# Nanobody substitutions against L-ectoine synthase

The target is a bacterial L-ectoine synthase: MIVRYAEQEVNGPNYSTFETGTSLRLLTRVDGVGFSFHDTHLLANSTLNLWYKNHIEANYIIEGEGELENLETGEVFPVRPGFMYTLDKNDRHQMRTTTAMRIICVFTPALVGSEKHDQDGSYPLL

The starting nanobody, with residues numbered sequentially, is: QVQLVESGGGLVQAGGSLRLSCAASGSISSFKFIGWYRQAPGKQRELVAAIPSGLYPAYADSVKGRFTLSRDNAKNTVYLQMNSLKPEDTAVYYCNVSDRYNYWGQGTQVTVSS

Co-folded model of the target and the binder:
Amino acid sequence: MIVRYAEQEVNGPNYSTFETGTSLRLLTRVDGVGFSFHDTHLLANSTLNLWYKNHIEANYIIEGEGELENLETGEVFPVRPGFMYTLDKNDRHQMRTTTAMRIICVFTPALVGSEKHDQDGSYPLL
Amino acid sequence: QVQLVESGGGLVQAGGSLRLSCAASGSISSFKFIGWYRQAPGKQRELVAAIPSGLYPAYADSVKGRFTLSRDNAKNTVYLQMNSLKPEDTAVYYCNVSDRYNYWGQGTQVTVSS
Repeated sequence: MIVRYAEQEVNGPNYSTFETGTSLRLLTRVDGVGFSFHDTHLLANSTLNLWYKNHIEANYIIEGEGELENLETGEVFPVRPGFMYTLDKNDRHQMRTTTAMRIICVFTPALVGSEKHDQDGSYPLL
Repeated sequence: QVQLVESGGGLVQAGGSLRLSCAASGSISSFKFIGWYRQAPGKQRELVAAIPSGLYPAYADSVKGRFTLSRDNAKNTVYLQMNSLKPEDTAVYYCNVSDRYNYWGQGTQVTVSS
């Protein structure tokens, strides 16, 4: 059993910033459970172009509103609390936040915790 | 609607300290995101410190251990204490708060000489 409190992670490598928000990584590859678990916050009025070439990501919206676009099909989905989406086929997508947003993210394979999005919006395998 | 005004920037020698302040014209206690960004000439804007959902401060790896973000909700003010400053910290620093809307200050210049 693994337990963590967010306040105990704040000075470590698993709580960091990126251009449009913050990522708190409560599980990473070193934990050995096969996936990583993230509490992610995004600014309002942000646009993220994302393409996870090396990972499957499942996302669950806790707070906020926006739109998710599948860039391969052009489908657009309203984003709101209780919305789940999974990038199971390395789907190129765009997240457009209307309000500030909080997302629970799960990646497999697990992230190490030090990865940064590359120019295509992917995390590298480390 | 919230107006943000940054202050406390200036010229400082490497190894020195500065404290930035961001005064808000209204309450900041309910914002989902409070932070500091910086932008150096010819570079993309970078988030250096933030308090998401009023939880705990997060920091960019380049500033961890040197910068401290704090807030005073009674004064509607956000602070960035910057210690052990390096020339690469030279940038315009912007205060940000976000919820339904994304509010930005006009920025304050920080210049760190070697």

All structures and outcomes here are predicted by computer, and none has been tested in the laboratory.

## Trial 1: F33→Y + Y59→N

The binder's F33, in CDR1, rests against target G21, T22 and L43. Y59, in CDR2, only grazes target Y15, S16 and T17.

The variant scores below the starting sequence and has no reliable predicted pose. A hydroxyl on the ring at 33 may fit poorly beside the nonpolar L43, but the loss of the ring at 59 could also contribute.

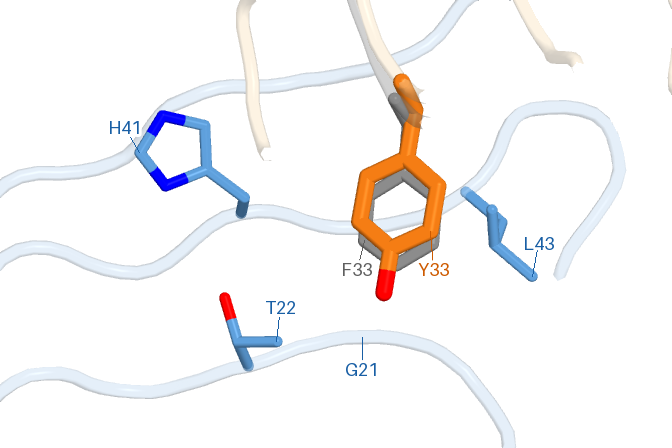
F33→Y beside target G21, T22, H41 and L43, with the old side chain gray, the new one orange and the target blue. Each close-up shows one of several predicted models, with close polar atoms joined by dashes; some don't hold up in repeat predictions, and the text doesn't count them.

## Trial 2: F33→N + Y56→K

The starting design remains the parent sequence, the best so far. Its F33 covers target G21, T22 and L43, while Y56 in CDR2 lies against target E7 and V10 and hydrogen-bonds through its backbone to Y15.

Computed binding drops sharply, and the binder's placement becomes uncertain. Replacing both rings with polar side chains probably sacrifices nonpolar packing, despite the acidic E7 near the new lysine.

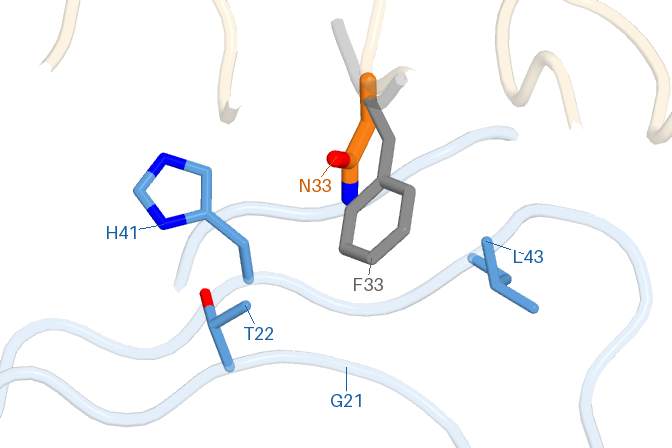
F33→N overlaid on the parent pose, with target G21, T22, H41 and L43.

## Trial 3: Y59→I + S98→Y

Y59 has only marginal contact with target Y15 to T17. S98, in CDR3, sits against target L43 and forms a hydrogen bond to the backbone of A44.

This pair scores far below the parent, with no dependable binding mode. A serine that reaches the target's backbone likely has little room around it, so tyrosine may crowd the site. The isoleucine's share is unknown.

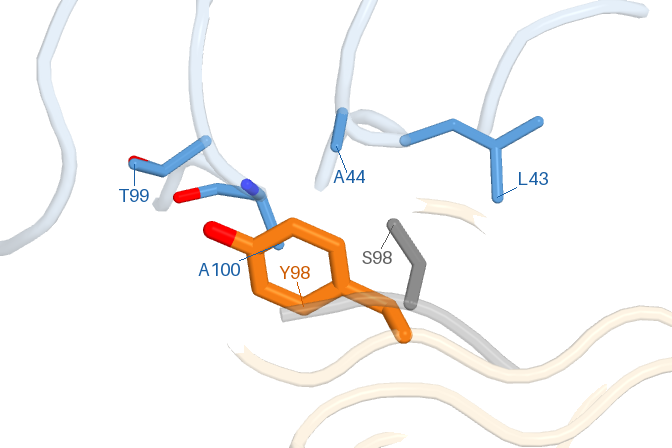
S98→Y overlaid on the parent pose, with target L43, A44, T99 and A100.

## Trial 4: P57→F + N96→D

Both binder residues make only light contact, P57 in CDR2 with target V10 and Y15, and N96 in CDR3 with target L43.

Computed binding falls steeply, and no clear pose emerges. Such faint contacts do not explain the loss. One possibility is that N96 supports the shape of CDR3 and a charge there disturbs it.

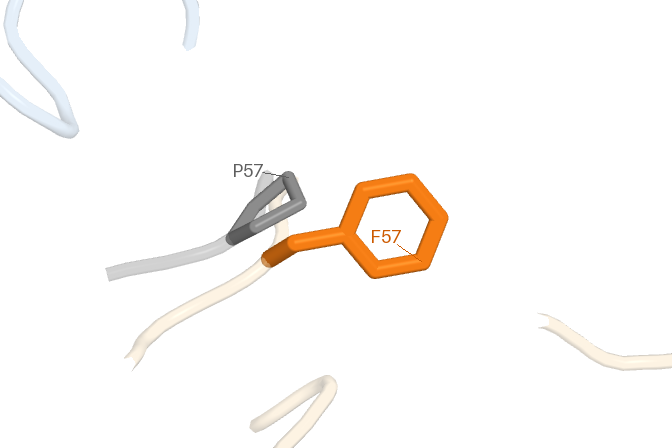
P57→F, with no target residue near enough to be drawn.

## Trial 5: Y59→Q + S98→W + N102→M

Y59 skims target Y15 to T17. In CDR3, S98 touches target L43 and N102 touches A44, and each hydrogen-bonds to the A44 backbone.

The variant lands far below the parent and cannot be placed with confidence. Tryptophan is much bulkier than serine, and methionine lacks asparagine's amide, so the bonds to A44 are plausible casualties.

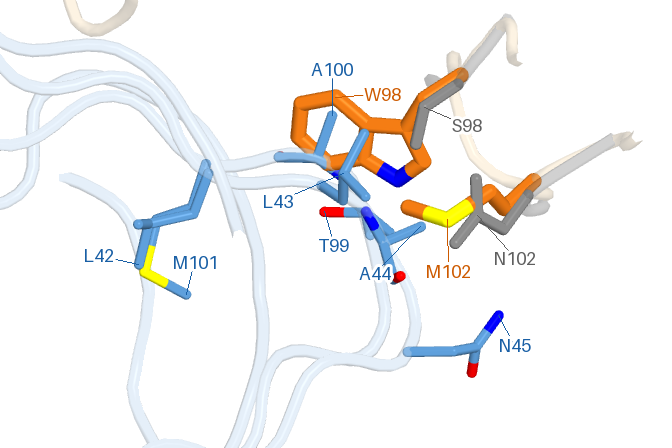
S98→W and N102→M overlaid on the parent pose, with target L42 to N45 and T99 to M101.

## Trial 6: A50→H + A58→Q + Y59→Q

All of these lie in CDR2. A50 just reaches target T22, A58 fits against target Y15 and T22, and Y59 brushes Y15 to T17.

Computed binding goes down heavily, leaving the pose unresolved. The alanines may let the binder approach T22 closely, in which case larger side chains would push the surfaces apart.

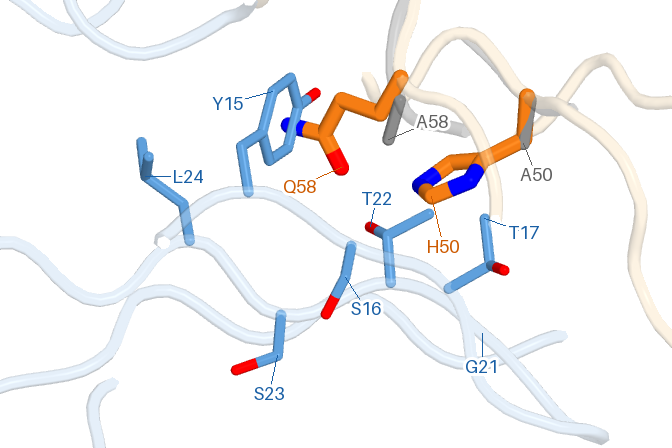
A58→Q and A50→H overlaid on the parent pose, with target Y15 to T17 and G21 to L24.

## Trial 7: P57→L + S98→N

P57 lies at the fringe of target V10 and Y15. S98 contacts target L43 and bonds to the A44 backbone.

The design scores well below the parent, again without a trustworthy pose. Asparagine can form hydrogen bonds but is larger than serine, so polarity alone may not suffice at 98. An effect of leucine at 57 cannot be excluded.

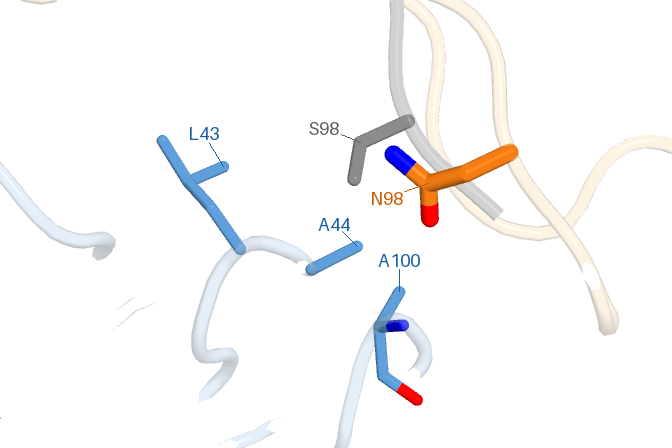
S98→N with target L43, A44 and A100.

## Trial 8: R100→N + N102→Q

R100, in CDR3, makes glancing contact with target A44, N45, E65, T98 and T99. N102 leans on target A44 and hydrogen-bonds to its backbone.

Computed binding goes up, and this variant becomes the parent sequence. Q102 keeps the contacts with A44 and also reaches target L43, while N100 stays peripheral. Elsewhere, binder Y59 gains a backbone-to-backbone hydrogen bond with target T17 and K64 bonds to target S16, though P52 leaves target Y15.

The longer amide may help, as may shedding a flexible arginine that does little at the interface. The trial does not separate them.

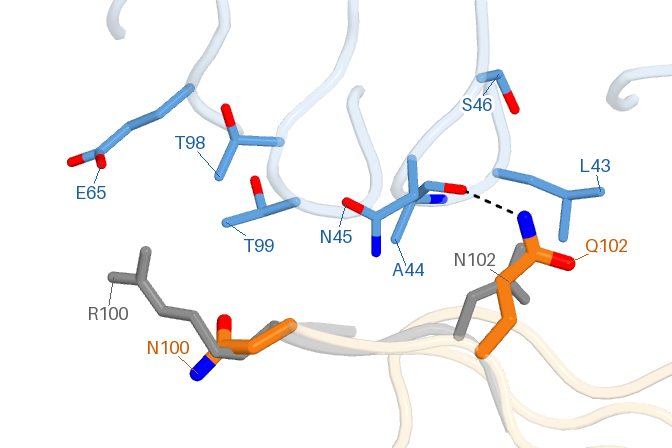
N102→Q and R100→N with target L43 to S46, E65, T98 and T99.

## Trial 9: F33→Y + P52→Y + Y56→K

F33 contacts target G21, T22 and L43, and P52 in CDR2 nestles against target T22 and H41. Y56 covers target E7 and V10, with its backbone bonded to Y15.

The combination scores far below the new parent and yields no reliable pose. F33 and P52 share T22, so enlarging both may overfill that patch. The lysine also removes a packing ring.

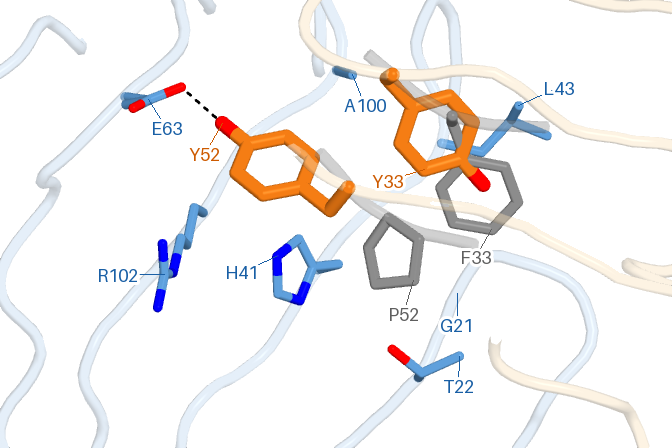
P52→Y and F33→Y with target G21, T22, H41, L43, E63, A100 and R102.

## Trial 10: F33→Y + P52→V

F33 lies over target G21, T22 and L43, next to where P52 meets target T22 and H41.

Computed binding takes a large step down, and the pose is uncertain. Valine is close to proline in size and is also nonpolar, so bulk at 52 is an unlikely explanation. Proline's hold on the loop's shape may matter, or the hydroxyl at 33 may be responsible.

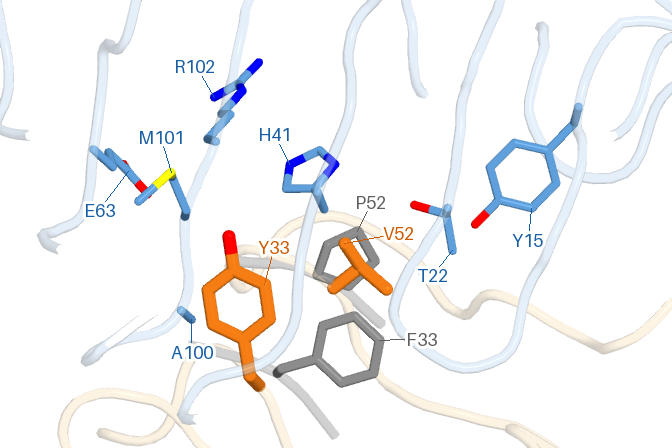
F33→Y and P52→V with target Y15, T22, H41, E63, A100, M101 and R102.

## Trial 11: L55→K + Y56→K + N96→Y

In CDR2, L55 rests on target H41, and Y56 contacts target E7, V10 and Y15. N96 is at the edge of target L43.

The result is far below the parent, with no settled placement. Adjacent lysines put flexible, charged chains where a leucine and a ring had packed, which is probably costly. Tyrosine at 96 could also crowd CDR3.

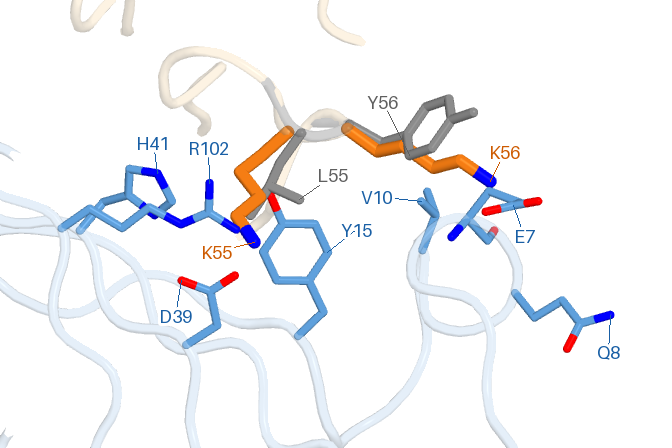
L55→K and Y56→K overlaid on the parent pose, with target E7, Q8, V10, Y15, D39, H41 and R102.

## Trial 12: A58→D + Y101→I

A58 sits against target Y15 and T22. Y101, in CDR3, has only a slight contact with target N45.

Computed binding declines sharply, and the binder has no well-defined pose. A58→D is the likelier cause, since a charge pressed against these uncharged residues would lose water without gaining an ionic partner.

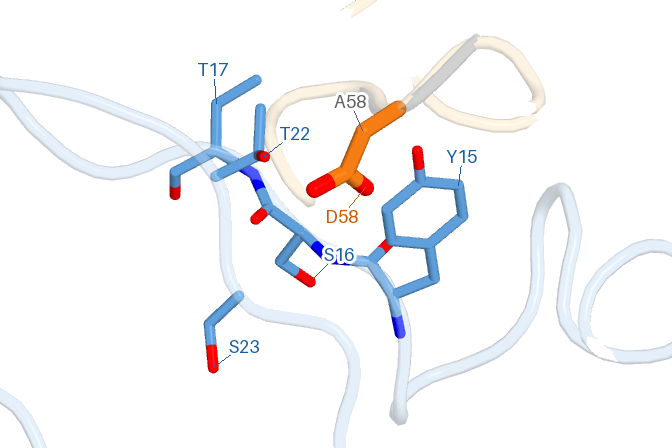
A58→D overlaid on the parent pose, with target Y15, S16, T17, T22 and S23.

## Trial 13: Y56→T + Y59→M

Y56 lies on target E7 and V10 and bonds through its backbone to Y15. Y59 now touches target N11 and has a backbone hydrogen bond with T17.

This variant scores above the parent and replaces it. T56 keeps the bond to Y15 and adds one to the backbone of target E9. M59 rests on target N11 and bonds to it through its own backbone. Binder L55 gains target A6 and L24, and framework L47 gains F18. The hydrogen bonds from binder L47 and A60 to target T17, and from D61 to S16, disappear.

CDR2 seems to settle differently along the target, and a ring is evidently not essential at 56 or 59. Either substitution could drive the gain.

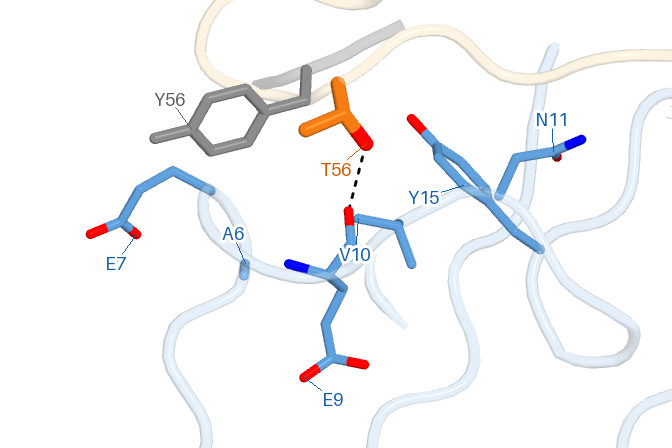
Y56→T with target A6, E7, E9, V10, N11 and Y15.

## Trial 14: T56→Y + P57→Y + Q102→N

T56 hydrogen-bonds with target E9 and Y15, while P57 only brushes target N11 and Y15. Q102 touches target L43 and A44 and bonds to the A44 backbone. The substitutions at 56 and 102 restore the starting residues.

Computed binding rises, making this the parent sequence. Y56 now lies against target Y15 and L24, a different site from its original one. Y57 only grazes Y15, and N102 retains the A44 contacts. Binder F33 and S53 both gain contact with target H41, S53 with a hydrogen bond. Binder L55 leaves L24 and H41, and K32 loses its salt bridge to target E63.

Replacing proline may free CDR2 to seat Y56 on a more nonpolar patch, although no variant isolates that effect.

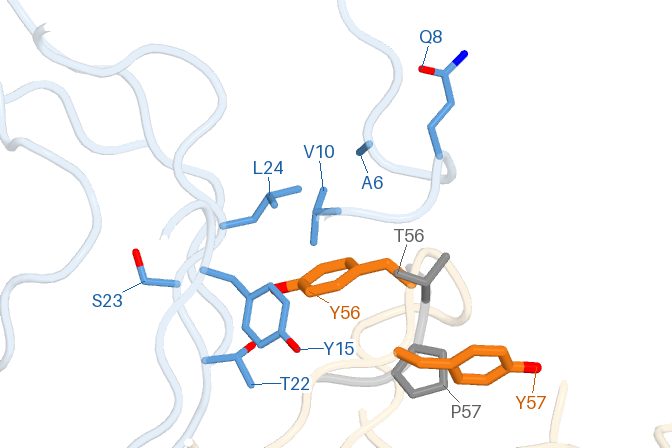
T56→Y and P57→Y with target A6, Q8, V10, Y15, T22, S23 and L24.

## Trial 15: A50→E + P52→D + S98→R

A50 lightly touches target T22, and P52 fits against T22 and H41. S98 contacts target L43 and the A44 backbone.

The variant scores far below the parent, and its pose is unreliable. Each substitution puts a charge in place of a compact, neutral residue. Crowding and the cost of burying those charges probably combine.

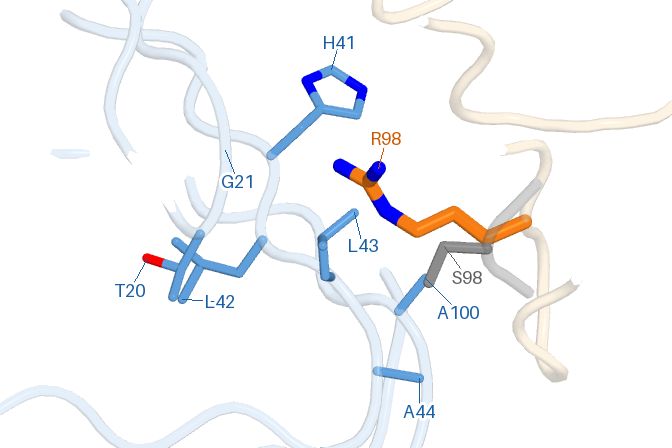
S98→R overlaid on the parent pose, with target T20, G21, H41 to A44 and A100.

## Trial 16: D99→S + Y101→E

In CDR3, D99 forms a backbone-to-backbone hydrogen bond with target A100, and Y101 just reaches target A44.

Computed binding is essentially unchanged, and the parent is kept. S99 makes the same bond, E101 skims target A44 and N45, and binder Y56 picks up a hydrogen bond to target T22. The tolerance likely arises because 99 binds through its main chain and 101 is peripheral.

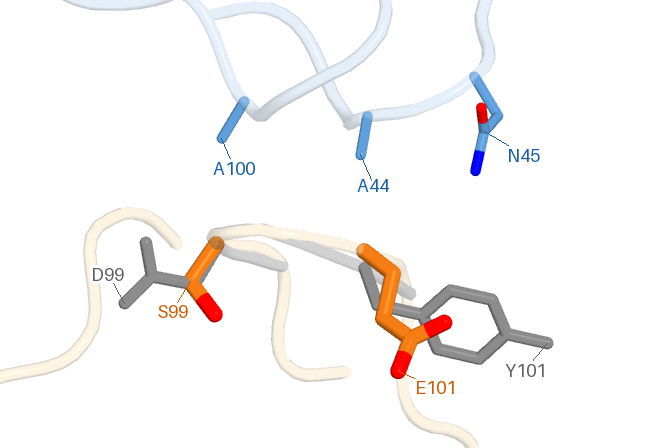
D99→S and Y101→E with target A44, N45 and A100.

## Trial 17: P52→L + S98→I

P52 meets target T22 and H41, while S98 lies against target L43 and bonds to the A44 backbone.

These substitutions send computed binding far down, with no convincing pose. Adding hydrophobic bulk does not appear to suit this pair of sites. Leucine gives up proline's rigidity, and isoleucine is larger than serine and has no hydroxyl.

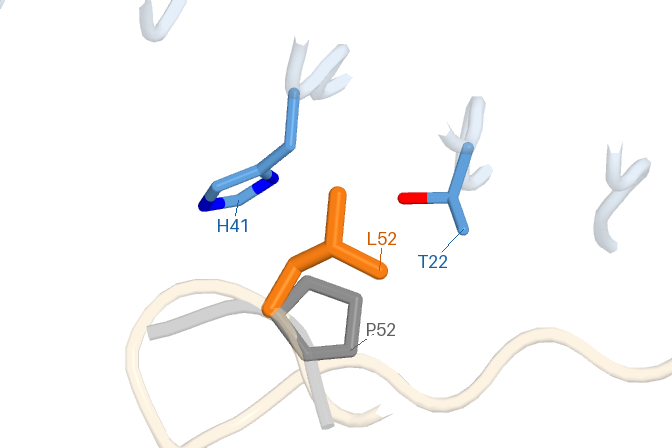
P52→L overlaid on the parent pose, with target T22 and H41.

## Trial 18: K32→Y + N96→S + Y101→R

K32, in CDR1, rests on target A100. N96 and Y101 make faint contacts with target L43 and A44, respectively.

The design scores far below the parent, although a pose is still predicted. Y32 lies on target E63 instead of A100, S96 has no consistent contact, and R101 remains marginal. Binder Y56 takes over target A6 from L55. Losing a positive charge near the acidic E63 may hurt, but these modest shifts do not account for so large a drop.

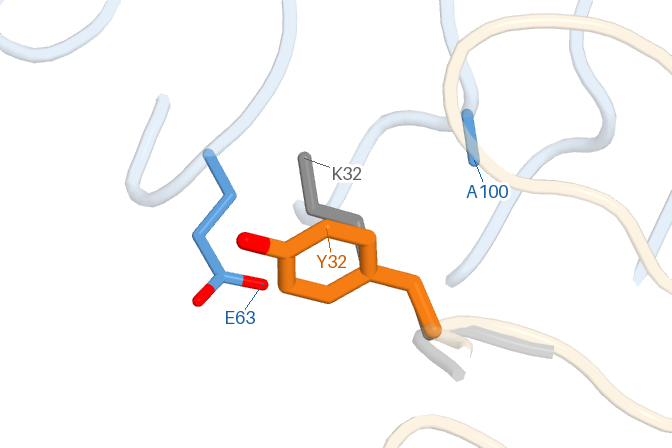
K32→Y with target E63 and A100.

## Trial 19: L55→F + Y57→R

In CDR2, L55 sits against target A6, and Y57 has a light contact with target Y15.

Computed binding goes down by a wide margin. F55 only skims target E7 and R102, and R57 barely reaches V10. Binder Y56 gains target A6, E7 and V10, but L47 leaves F18, and both M59's backbone bond to Y15 and K64's packing on it are lost. The loop appears to shift, loosening the hold on Y15.

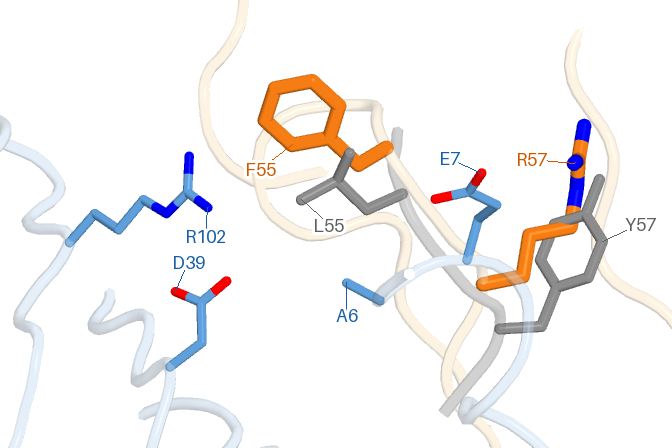
L55→F and Y57→R with target A6, E7, D39 and R102.

## The resulting design

The best design is the variant from trial 14: QVQLVESGGGLVQAGGSLRLSCAASGSISSFKFIGWYRQAPGKQRELVAAIPSGLYYAMADSVKGRFTLSRDNAKNTVYLQMNSLKPEDTAVYYCNVSDNYNYWGQGTQVTVSS

It scores far above the start and has a confidently predicted interface. Because 56 and 102 return to their original residues, the net change is P57→Y + Y59→M + R100→N.

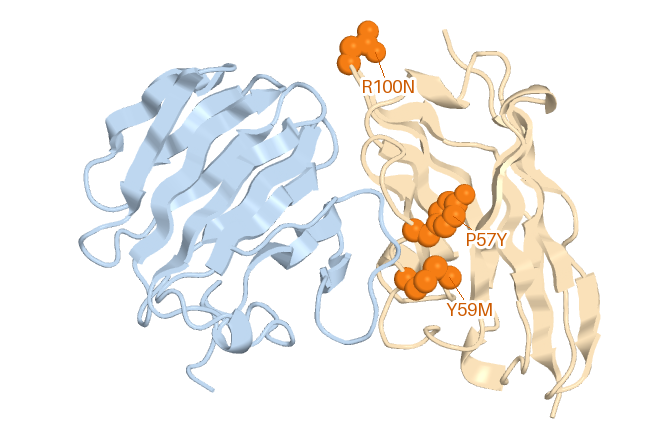
The whole final complex, with the target pale blue, the binder pale orange and the side chains that differ from the start as orange spheres.

## What the predictions favor against this target

The core of the site is target G21, T22, H41 and L43. The predictions favor phenylalanine at binder 33 and proline at 52 to cover it, with S53 bonding to H41. The framework contributes too: Y37 meets target L43 and the E19 backbone, L47 covers T17, F18 and G21, and D61 forms a salt bridge with K116.

At target A44, the favored partners are a small serine at binder 98 and an amide, asparagine or glutamine, at 102, both bonding to its backbone. Binder K32 and the main chain of 99 hold target A100. The side chains at 99 and 101 have some latitude, and asparagine at 100 is part of the preferred design.

Around target A6, Y15 and L24, the predictions favor uncharged CDR2 residues: leucine at 55, tyrosine at 56 (or threonine, in the earlier loop), tyrosine at 57, alanine at 58 and methionine at 59. Framework K64 also leans on Y15.

The predictions argue against larger residues at 50, 58 and 98, added charges in CDR2, and replacing F33, P52 or N96. Every trial combines substitutions, so these are recurring patterns rather than isolated effects of single residues.